# A nanobody against the MGS-like domain of carbamoyl phosphate synthase

The target, the MGS-like domain of the carbamoyl phosphate synthase large chain from Saccharolobus solfataricus: NRIPNKNGIALVYGNKNLDYLKDTADNLTRFGLTVYSISELPLQDIETIDKMKAEELVRAKKVEIIVTDGYLKKFDYNIRRTAVDYNIPIILNGRLGYEVSKAFLNYDSLTFFEISEYGGGI

The starting nanobody, numbered sequentially rather than by an antibody scheme: QVQLVESGGGLVQAGGSLRLSCAASGITFSKYNMAWYRQDPGKQRALVARILPRGYTNYDDSVKGRFTISRDNAKNTVHLQMNSLKPEDTAVYYCNAYRPLYDLNYWGQGTQVTVSS

Predicted structure:
């Protein structure tokens, strides 16, 4: 599980669980990522880009994480396929995305726990 | 033509305060991530503070609670209020504007901050 590079890009879009998607976008922004949505699937106060630009950013490995929700069929197929091919984390559930985004914020404050766990008696 | 012009640096005693300002021109300021970086002698530039278009901020752990970044989109300015300064804050401070969508990255010329004991 890789922690996203701060100052990178996140994509958050979808047509279900919009309150969870918005809260996810806010948490990822608080973490340090620049969040974009897609023009056809806007989120309140989140800058939109068109789908072709989003696909370009994913192929260029500029995107650190993708969070979406809703059954979007072919609309975002190229985004999802490219993310899998390039090992970019993609979460297809807004509620799960929200919980993951909270974990990113907590990771900065819980680093000592991971050191203790991994050190195992050292 | 993009310009970032820093001001407000100088010499200050430990425990004192300075306020850095950066005036931006030639960009759609409200769309840019604005930041202050610092460069210690012999080292690469390091992020000090960043403020995103919607006002969210990030700080290096060493300056949290002492430094505050702010922006004024109407005046195209970003500021760094530096309180409780320590000698280790001595560095050249650079204003940075970054637009991730197009990977546009601009830098000012830097302003020297020197904190004496």
């Amino acid at each position: 599980n890789r922690i996203p590079n701060k100052n990178g890009i996140a994509l958050v879009y979808g047509n279900k669980n919009l309150d969870y998607l918005k809260d996810t976008a806010d948490n990822l922004t608080r973490f340090g990522l620049t969040v974009y949505s897609i023009s056809e699937l806007p989120l309140q106060d989140i800058e939109t880009i068109d789908k072709m630009k989003a696909e370009e950013l994913v192929r260029a490995k500029k995107v650190e994480i993708i969070v979406t929700d809703g059954y979007l069929k072919k609309f975002d197929y190229n985004i999802r396929r490219t993310a899998v091919d390039y090992n970019i984390p993609i979460i297809l559930n807004g509620r799960l995305g929200y919980e993951v985004s909270k974990a990113f914020l907590n990771y900065d404050s819980l680093t000592f726990f991971e050191i203790s766990e991994y050190g195992g008696g050292i | 033509q993009v310009q970032l012009v820093e001001s407000g640096g100088g010499l200050v005693q430990a425990g004192g305060s300075l306020r850095l300002s950066c005036a931006a021109s030639g960009i759609t300021f409200s769309k840019y991530n604005m930041a202050w970086y610092r460069q210690d002698p012999g080292k690469q530039r390091a992020l000090v503070a960043r403020i995103l278009p919607r006002g969210y901020t990030n700080y290096d752990d060493s300056v949290k609670g002492r430094f505050t970044i702010s922006r004024d989109n109407a005046k195209n300015t970003v500021h760094l209020q530096m309180n409780s300064l320590k000698p280790e804050d001595t560095a050249v401070y650079y204003c940075n504007a970054y637009r991730p969508l197009y990977d546009l990255n601009y830098w000012g010329q830097g302003t020297q901050v020197t904190v004496s004991s």

Every structure and binding outcome here is a computed prediction, and none has been measured.

## CDR3 and CDR2 along the helices and strands

Problem: Does the CDR3 variant Y102W show higher predicted affinity than the starting design, our reference?

Solution: No, it is greatly diminished. The binder's Y102 rests against K53 on a target helix, whereas the tryptophan variant cannot be placed reliably. A double ring may be too bulky beside that lysine.

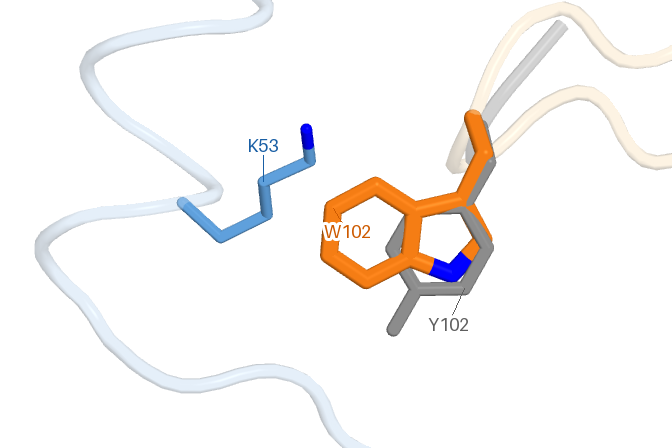
Y102W beside target K53, with the old side chain gray, the new one orange and target residues blue. Here and below, any dashes link polar atoms that lie close in one sampled model; the text follows the consensus of the predictions, so the two can differ.

Problem: Is the nanobody predicted to be a worse binder after L101Y in CDR3?

Solution: Yes, far worse. L101 nestles against target Y36, I49 and K53, and its backbone hydrogen-bonds to Y36. With tyrosine, the binding arrangement becomes uncertain, which suggests too little room for a long, rigid ring.

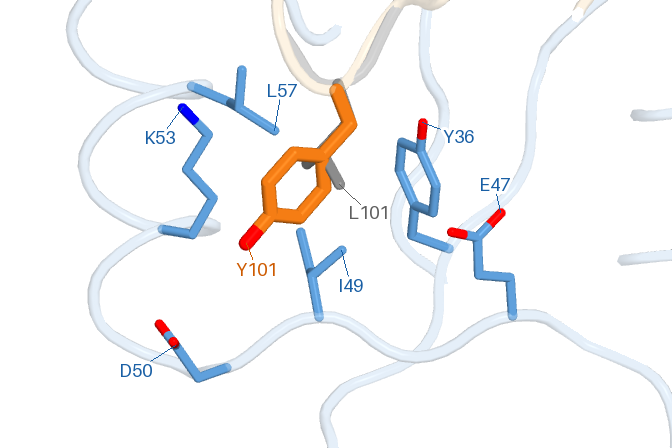
L101Y among target Y36, I49, K53 and L57.

Problem: Is Y56S, in CDR2, likely to hurt the modelled interaction?

Solution: Yes, it likely does. Y56 lies across T29 and R30 of a target helix and hydrogen-bonds to D26. Serine keeps a hydroxyl but touches only T29, apparently lacking the reach and surface to do the rest.

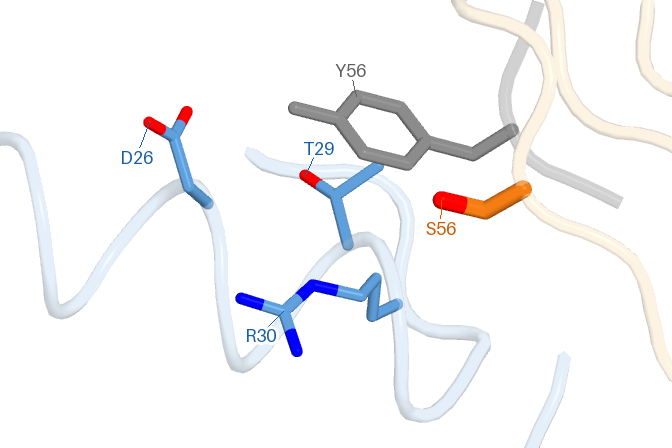
Y56S with target D26, T29 and R30.

Problem: Does Y98R, in CDR3, tend to improve or spoil predicted binding?

Solution: It tends to spoil it. Y98 leans on N7 in a target loop, and arginine leaves the complex without a dependable model. A positive charge may be unwelcome on a loop that also carries the target's K6.

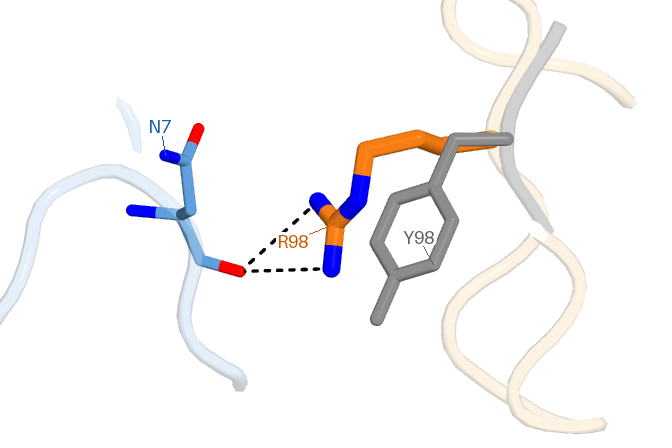
Y98R next to target N7.

Problem: In which direction does Y56I push predicted binding?

Solution: Sharply downward. No trustworthy arrangement replaces tyrosine's contacts with target D26, T29 and R30. Isoleucine is hydrophobic, but it branches near the backbone and has no hydroxyl. Taken with serine, this suggests that the helix suits a long, flat side chain with a polar tip.

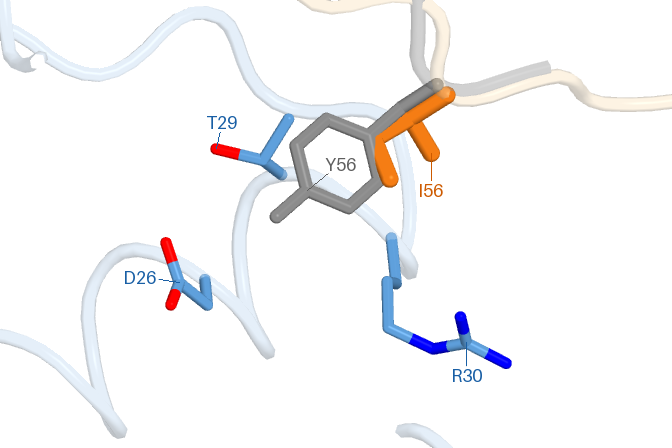
Y56I with target D26, T29 and R30.

Problem: Does Y102F show enhanced predicted affinity over the reference?

Solution: No, it is diminished. Phenylalanine keeps the ring that meets target K53, yet the nanobody's placement becomes doubtful. The missing hydroxyl seems to matter, although it has no identified hydrogen bond to the target, so the contacts do not explain the loss.

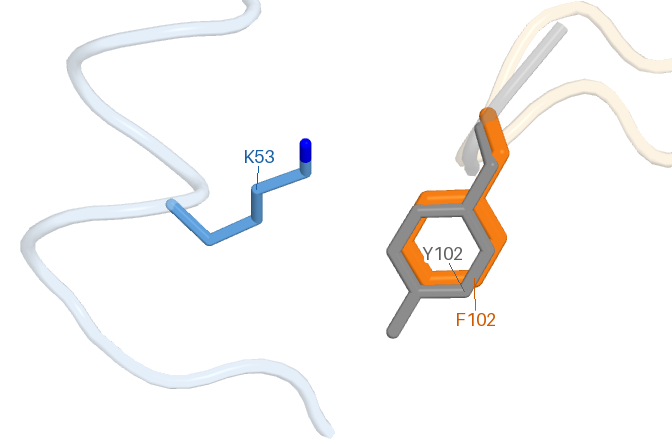
Y102F beside target K53.

Problem: Is P100W, in CDR3, expected to make a worse binder?

Solution: Yes, a much worse one. P100 sits against I9 and T34 on the target's strands, while the tryptophan variant finds no convincing fit. The edit adds bulk and removes proline's restraint on the loop, and either could be responsible.

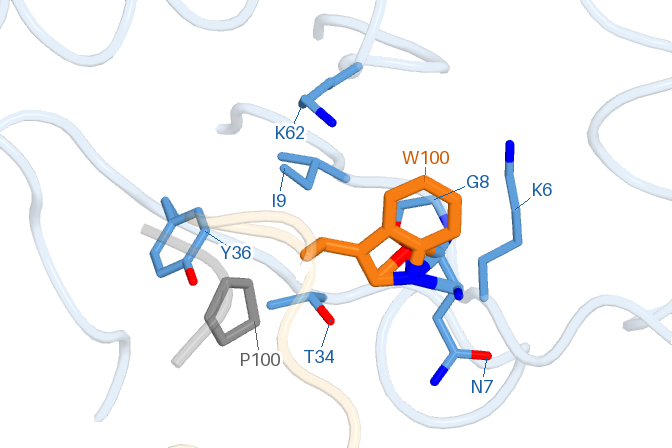
P100W near target N7, I9, T34 and Y36.

## The target's loops and the surface around T34

Problem: Is R50I, in CDR2, likely to harm the modelled interaction?

Solution: Yes, it probably is. R50 hydrogen-bonds to target N7 and to the backbone of G32, which isoleucine's side chain cannot do. The nanobody shifts, bringing I50 against target K6 and framework L47 against target I3. Meanwhile, binder Y56 and N58 lose their hydrogen bonds to D26 and the R30 backbone. The arginine appears to help align CDR2.

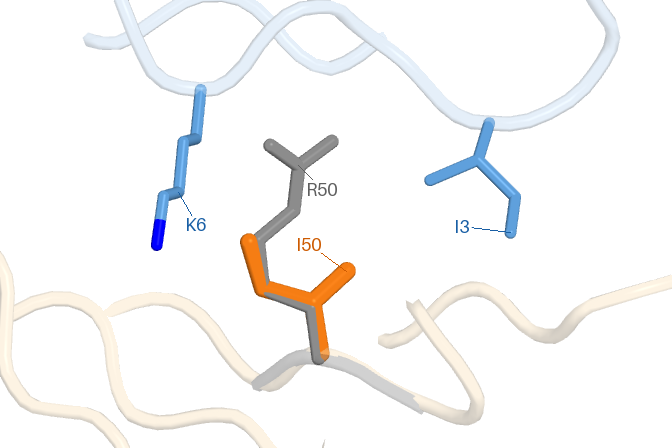
R50I with target I3 and K6, the old binder laid onto the new pose.

Problem: Does R54Y, in CDR2, improve or spoil predicted binding?

Solution: It spoils it badly. R54 forms a salt bridge with target D26 and touches D45, though it also lies near the positive K22. Tyrosine yields no reliable complex. Pairing with this acidic patch probably matters more than escaping the nearby like charge.

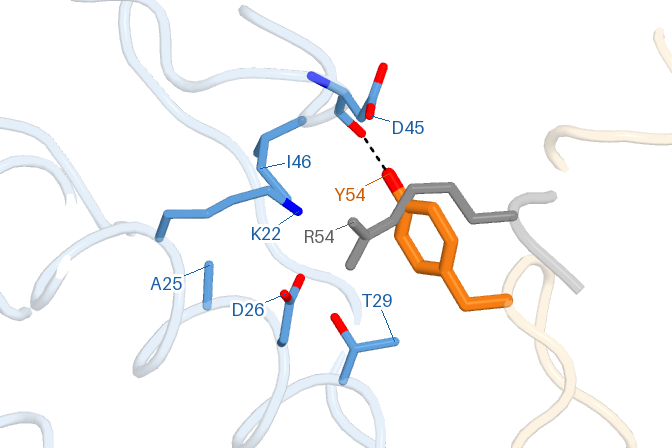
R54Y among target K22, D26, T29 and D45.

Problem: Which way does Y98P move predicted binding?

Solution: Far downward. Tyrosine's contact with target N7 gives way to an uncertain arrangement. Proline restricts the backbone and removes its amide hydrogen, so it may distort the start of CDR3.

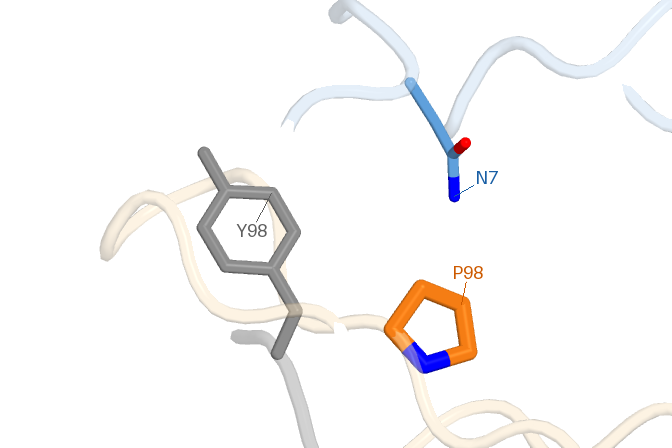
Y98P next to target N7.

Problem: Does the CDR2 variant P53Q show enhanced predicted affinity?

Solution: Yes, and it becomes the reference. P53 has no consistent contact with the target, and glutamine only grazes T34, V35 and E47. However, binder L52 now meets target T29, and R54 meets I46. The benefit may come from letting the loop settle once proline is gone.

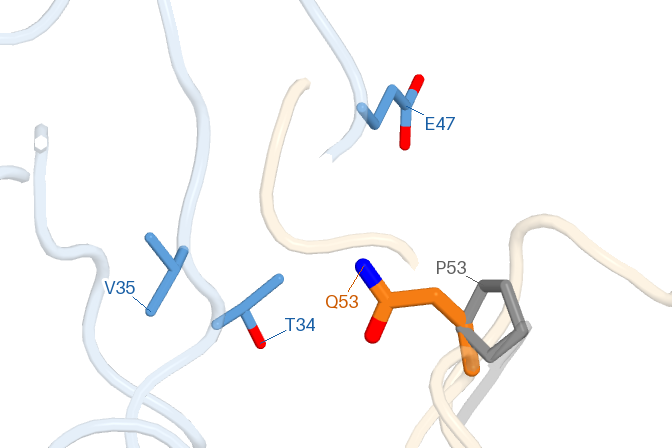
P53Q near target T34, V35 and E47.

Problem: Is this new reference predicted to bind worse after L52M in CDR2?

Solution: No, it is predicted to bind better, and the edit is carried forward with P53Q. Methionine keeps leucine's contacts with target T29 and G32 and extends to T34. Its flexible, unbranched chain plausibly follows the surface between helix and strand more closely.

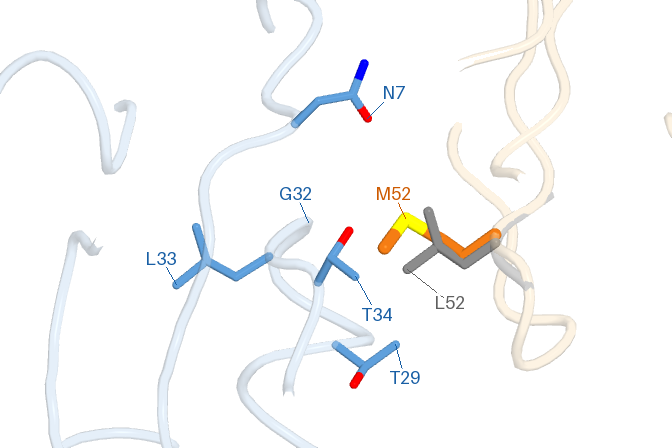
L52M with target T29, G32, L33 and T34.

Problem: Is N33D, in CDR1, likely to hurt the modelled interaction?

Solution: Yes, severely. Aspartate keeps asparagine's hydrogen bond to target T34 and adds one to N7, while binder Q53 gains one to E47. But R50 loses its bond to the target's G32 backbone. The new charge may divert that arginine or be costly to bury. Added hydrogen bonds alone are a poor guide.

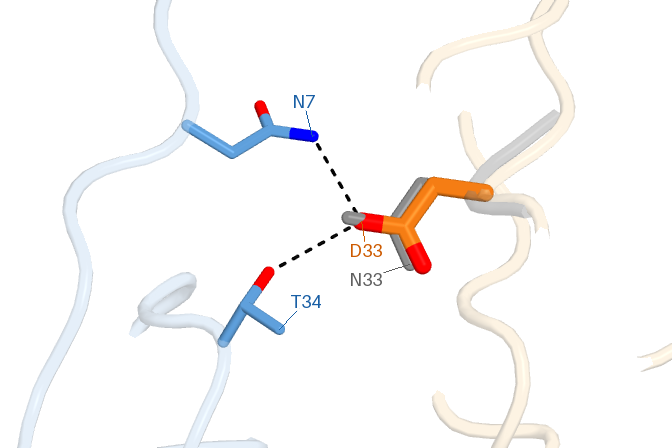
N33D with target N7 and T34.

Problem: Does Y98L tend to improve or spoil predicted binding?

Solution: It seems to do neither, so the reference keeps tyrosine. By now Y98 only brushes target N7. Leucine sits against it more fully, but binder R50 loses its hydrogen bond to N7, and the effects may cancel. A ring appears dispensable here, even though arginine and proline fare poorly.

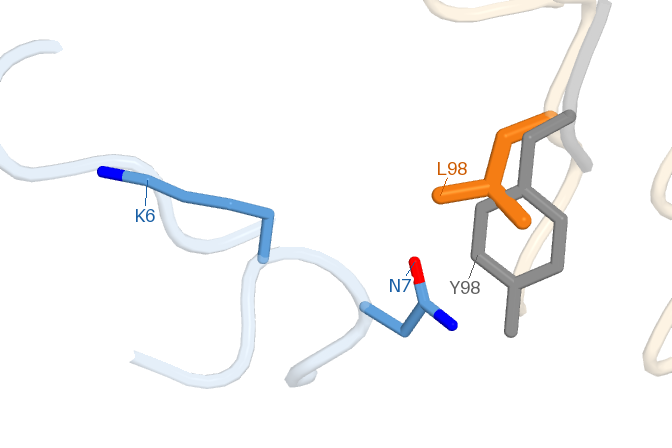
Y98L near target K6 and N7.

## CDR3 around Y36, E47 and K62

Problem: In which direction does L101V push predicted binding?

Solution: Upward, and this variant becomes the reference. Valine gives up target I49 but keeps the contacts with Y36 and K53 and the backbone hydrogen bond to Y36. Binder M52 also gains contact with target L33. Given the result with tyrosine, this looks like a tight site where a compact side chain lets the nanobody seat better.

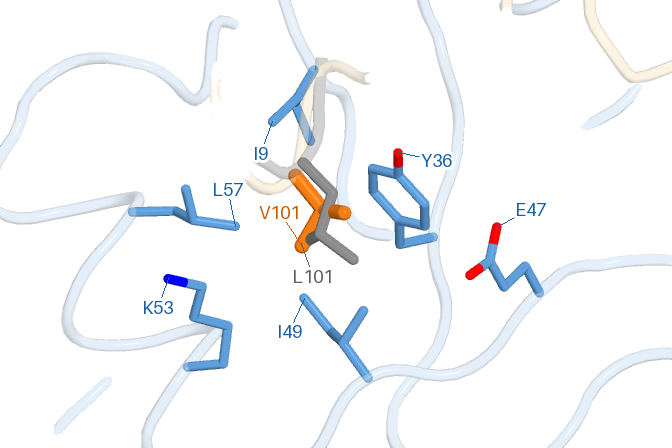
L101V among target Y36, I49, K53 and L57.

Problem: Does the CDR3 variant R99K show higher predicted affinity than the reference?

Solution: No, lower. Both residues form a salt bridge with E47 in a target loop, so the contacts alone do not explain the drop. Arginine's broad, flat charged group may hold the carboxylate in a better geometry.

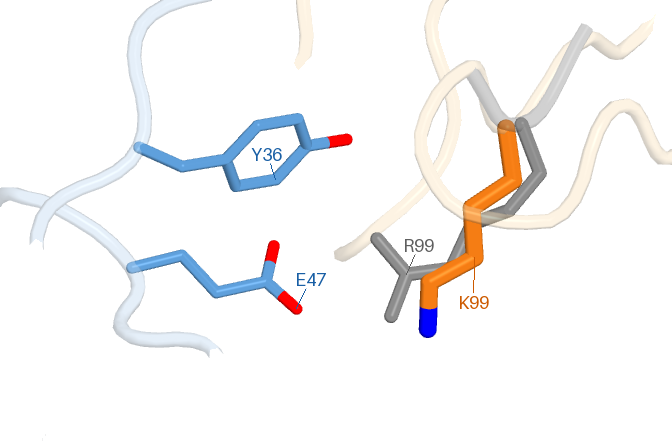
R99K with target Y36 and E47.

Problem: Is the nanobody expected to bind worse after R99P?

Solution: Yes, far worse. Proline cannot form the salt bridge with target E47, and the model no longer settles on a reliable placement. A second proline directly before binder P100 may also bend CDR3 unfavorably.

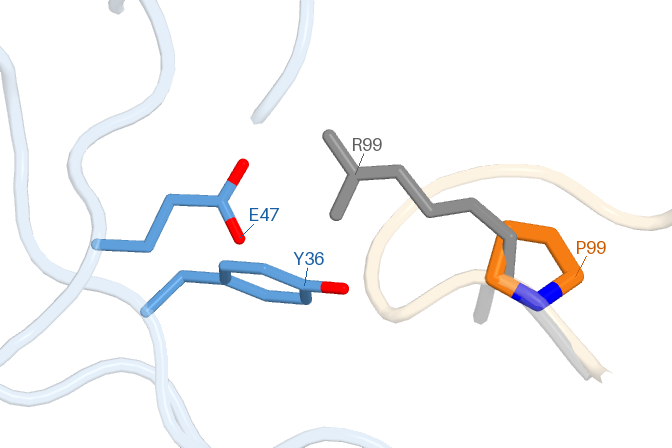
R99P with target Y36 and E47, the variant laid onto the earlier design's pose.

Problem: Is R99N likely to damage the modelled interaction?

Solution: Yes, heavily. Short, neutral asparagine loses the bridge to target E47 and makes no lasting contact of its own. Binder Q53 and P100 pick up target Y36, but V101 loses its backbone hydrogen bond there, and R54 leaves target T29. Together, the variants at 99 suggest that charge, reach and shape all count.

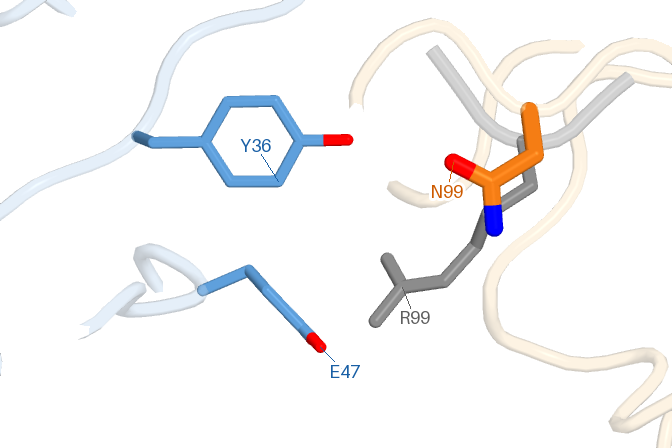
R99N with target Y36 and E47.

Problem: Does D103E, in CDR3, improve or spoil predicted binding?

Solution: It seems to do neither, and the reference stands. Glutamate preserves the salt bridge with target K62 and also lies against that lysine. A flexible partner on a loop can probably accommodate either length of acid.

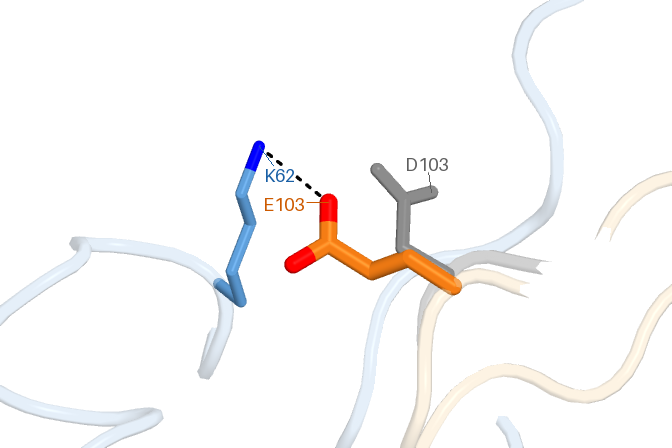
D103E with target K62.

## What this target wants from a binder

The best design carries L52M, P53Q and L101V. Its modelled interface is confident, and it is predicted to bind far better than the start.

Its sequence: QVQLVESGGGLVQAGGSLRLSCAASGITFSKYNMAWYRQDPGKQRALVARIMQRGYTNYDDSVKGRFTISRDNAKNTVHLQMNSLKPEDTAVYYCNAYRPVYDLNYWGQGTQVTVSS

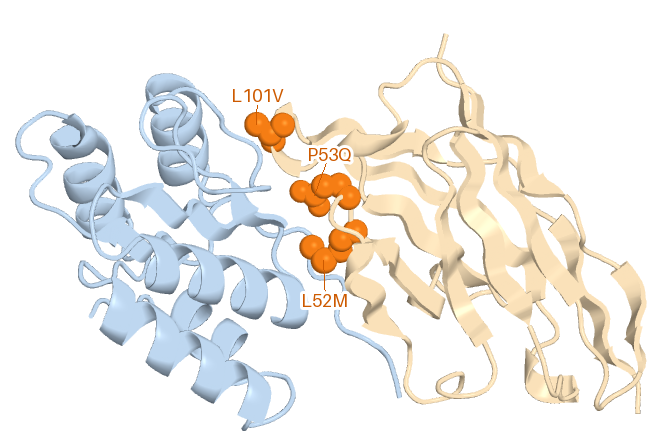
The final complex, with the target pale blue, the binder pale orange and the side chains that differ from the start as orange spheres.

In CDR3, the predictions favor a compact center: binder P100 against target I9 and T34, and V101 against Y36 and K53, with its backbone bonded to Y36. Around these, they favor arginine at 99 for target E47, tyrosine at 102 for K53, and either acid at 103 for K62. Position 98 accepts tyrosine or leucine.

In CDR2, they favor arginine at 50 for the target's G32 backbone and at 54 for D26. Flexible methionine suits 52, spanning target T29 to T34, and glutamine is preferred to proline at 53, probably for its effect on the loop. Tyrosine at 56 covers target T29 and R30, although its hydrogen bond to D26 is absent from the final model. In CDR1, neutral N33 supplies a hydrogen bond to target T34.

The predictions argue against larger aromatic residues at binder positions 100 to 102, proline at 98 or 99, arginine at 98, and trading away the arginines at 50, 54 and 99. Even the modest edits N33D, R99K and Y102F are disfavored, so a similar side chain is no assurance of a similar outcome on this surface.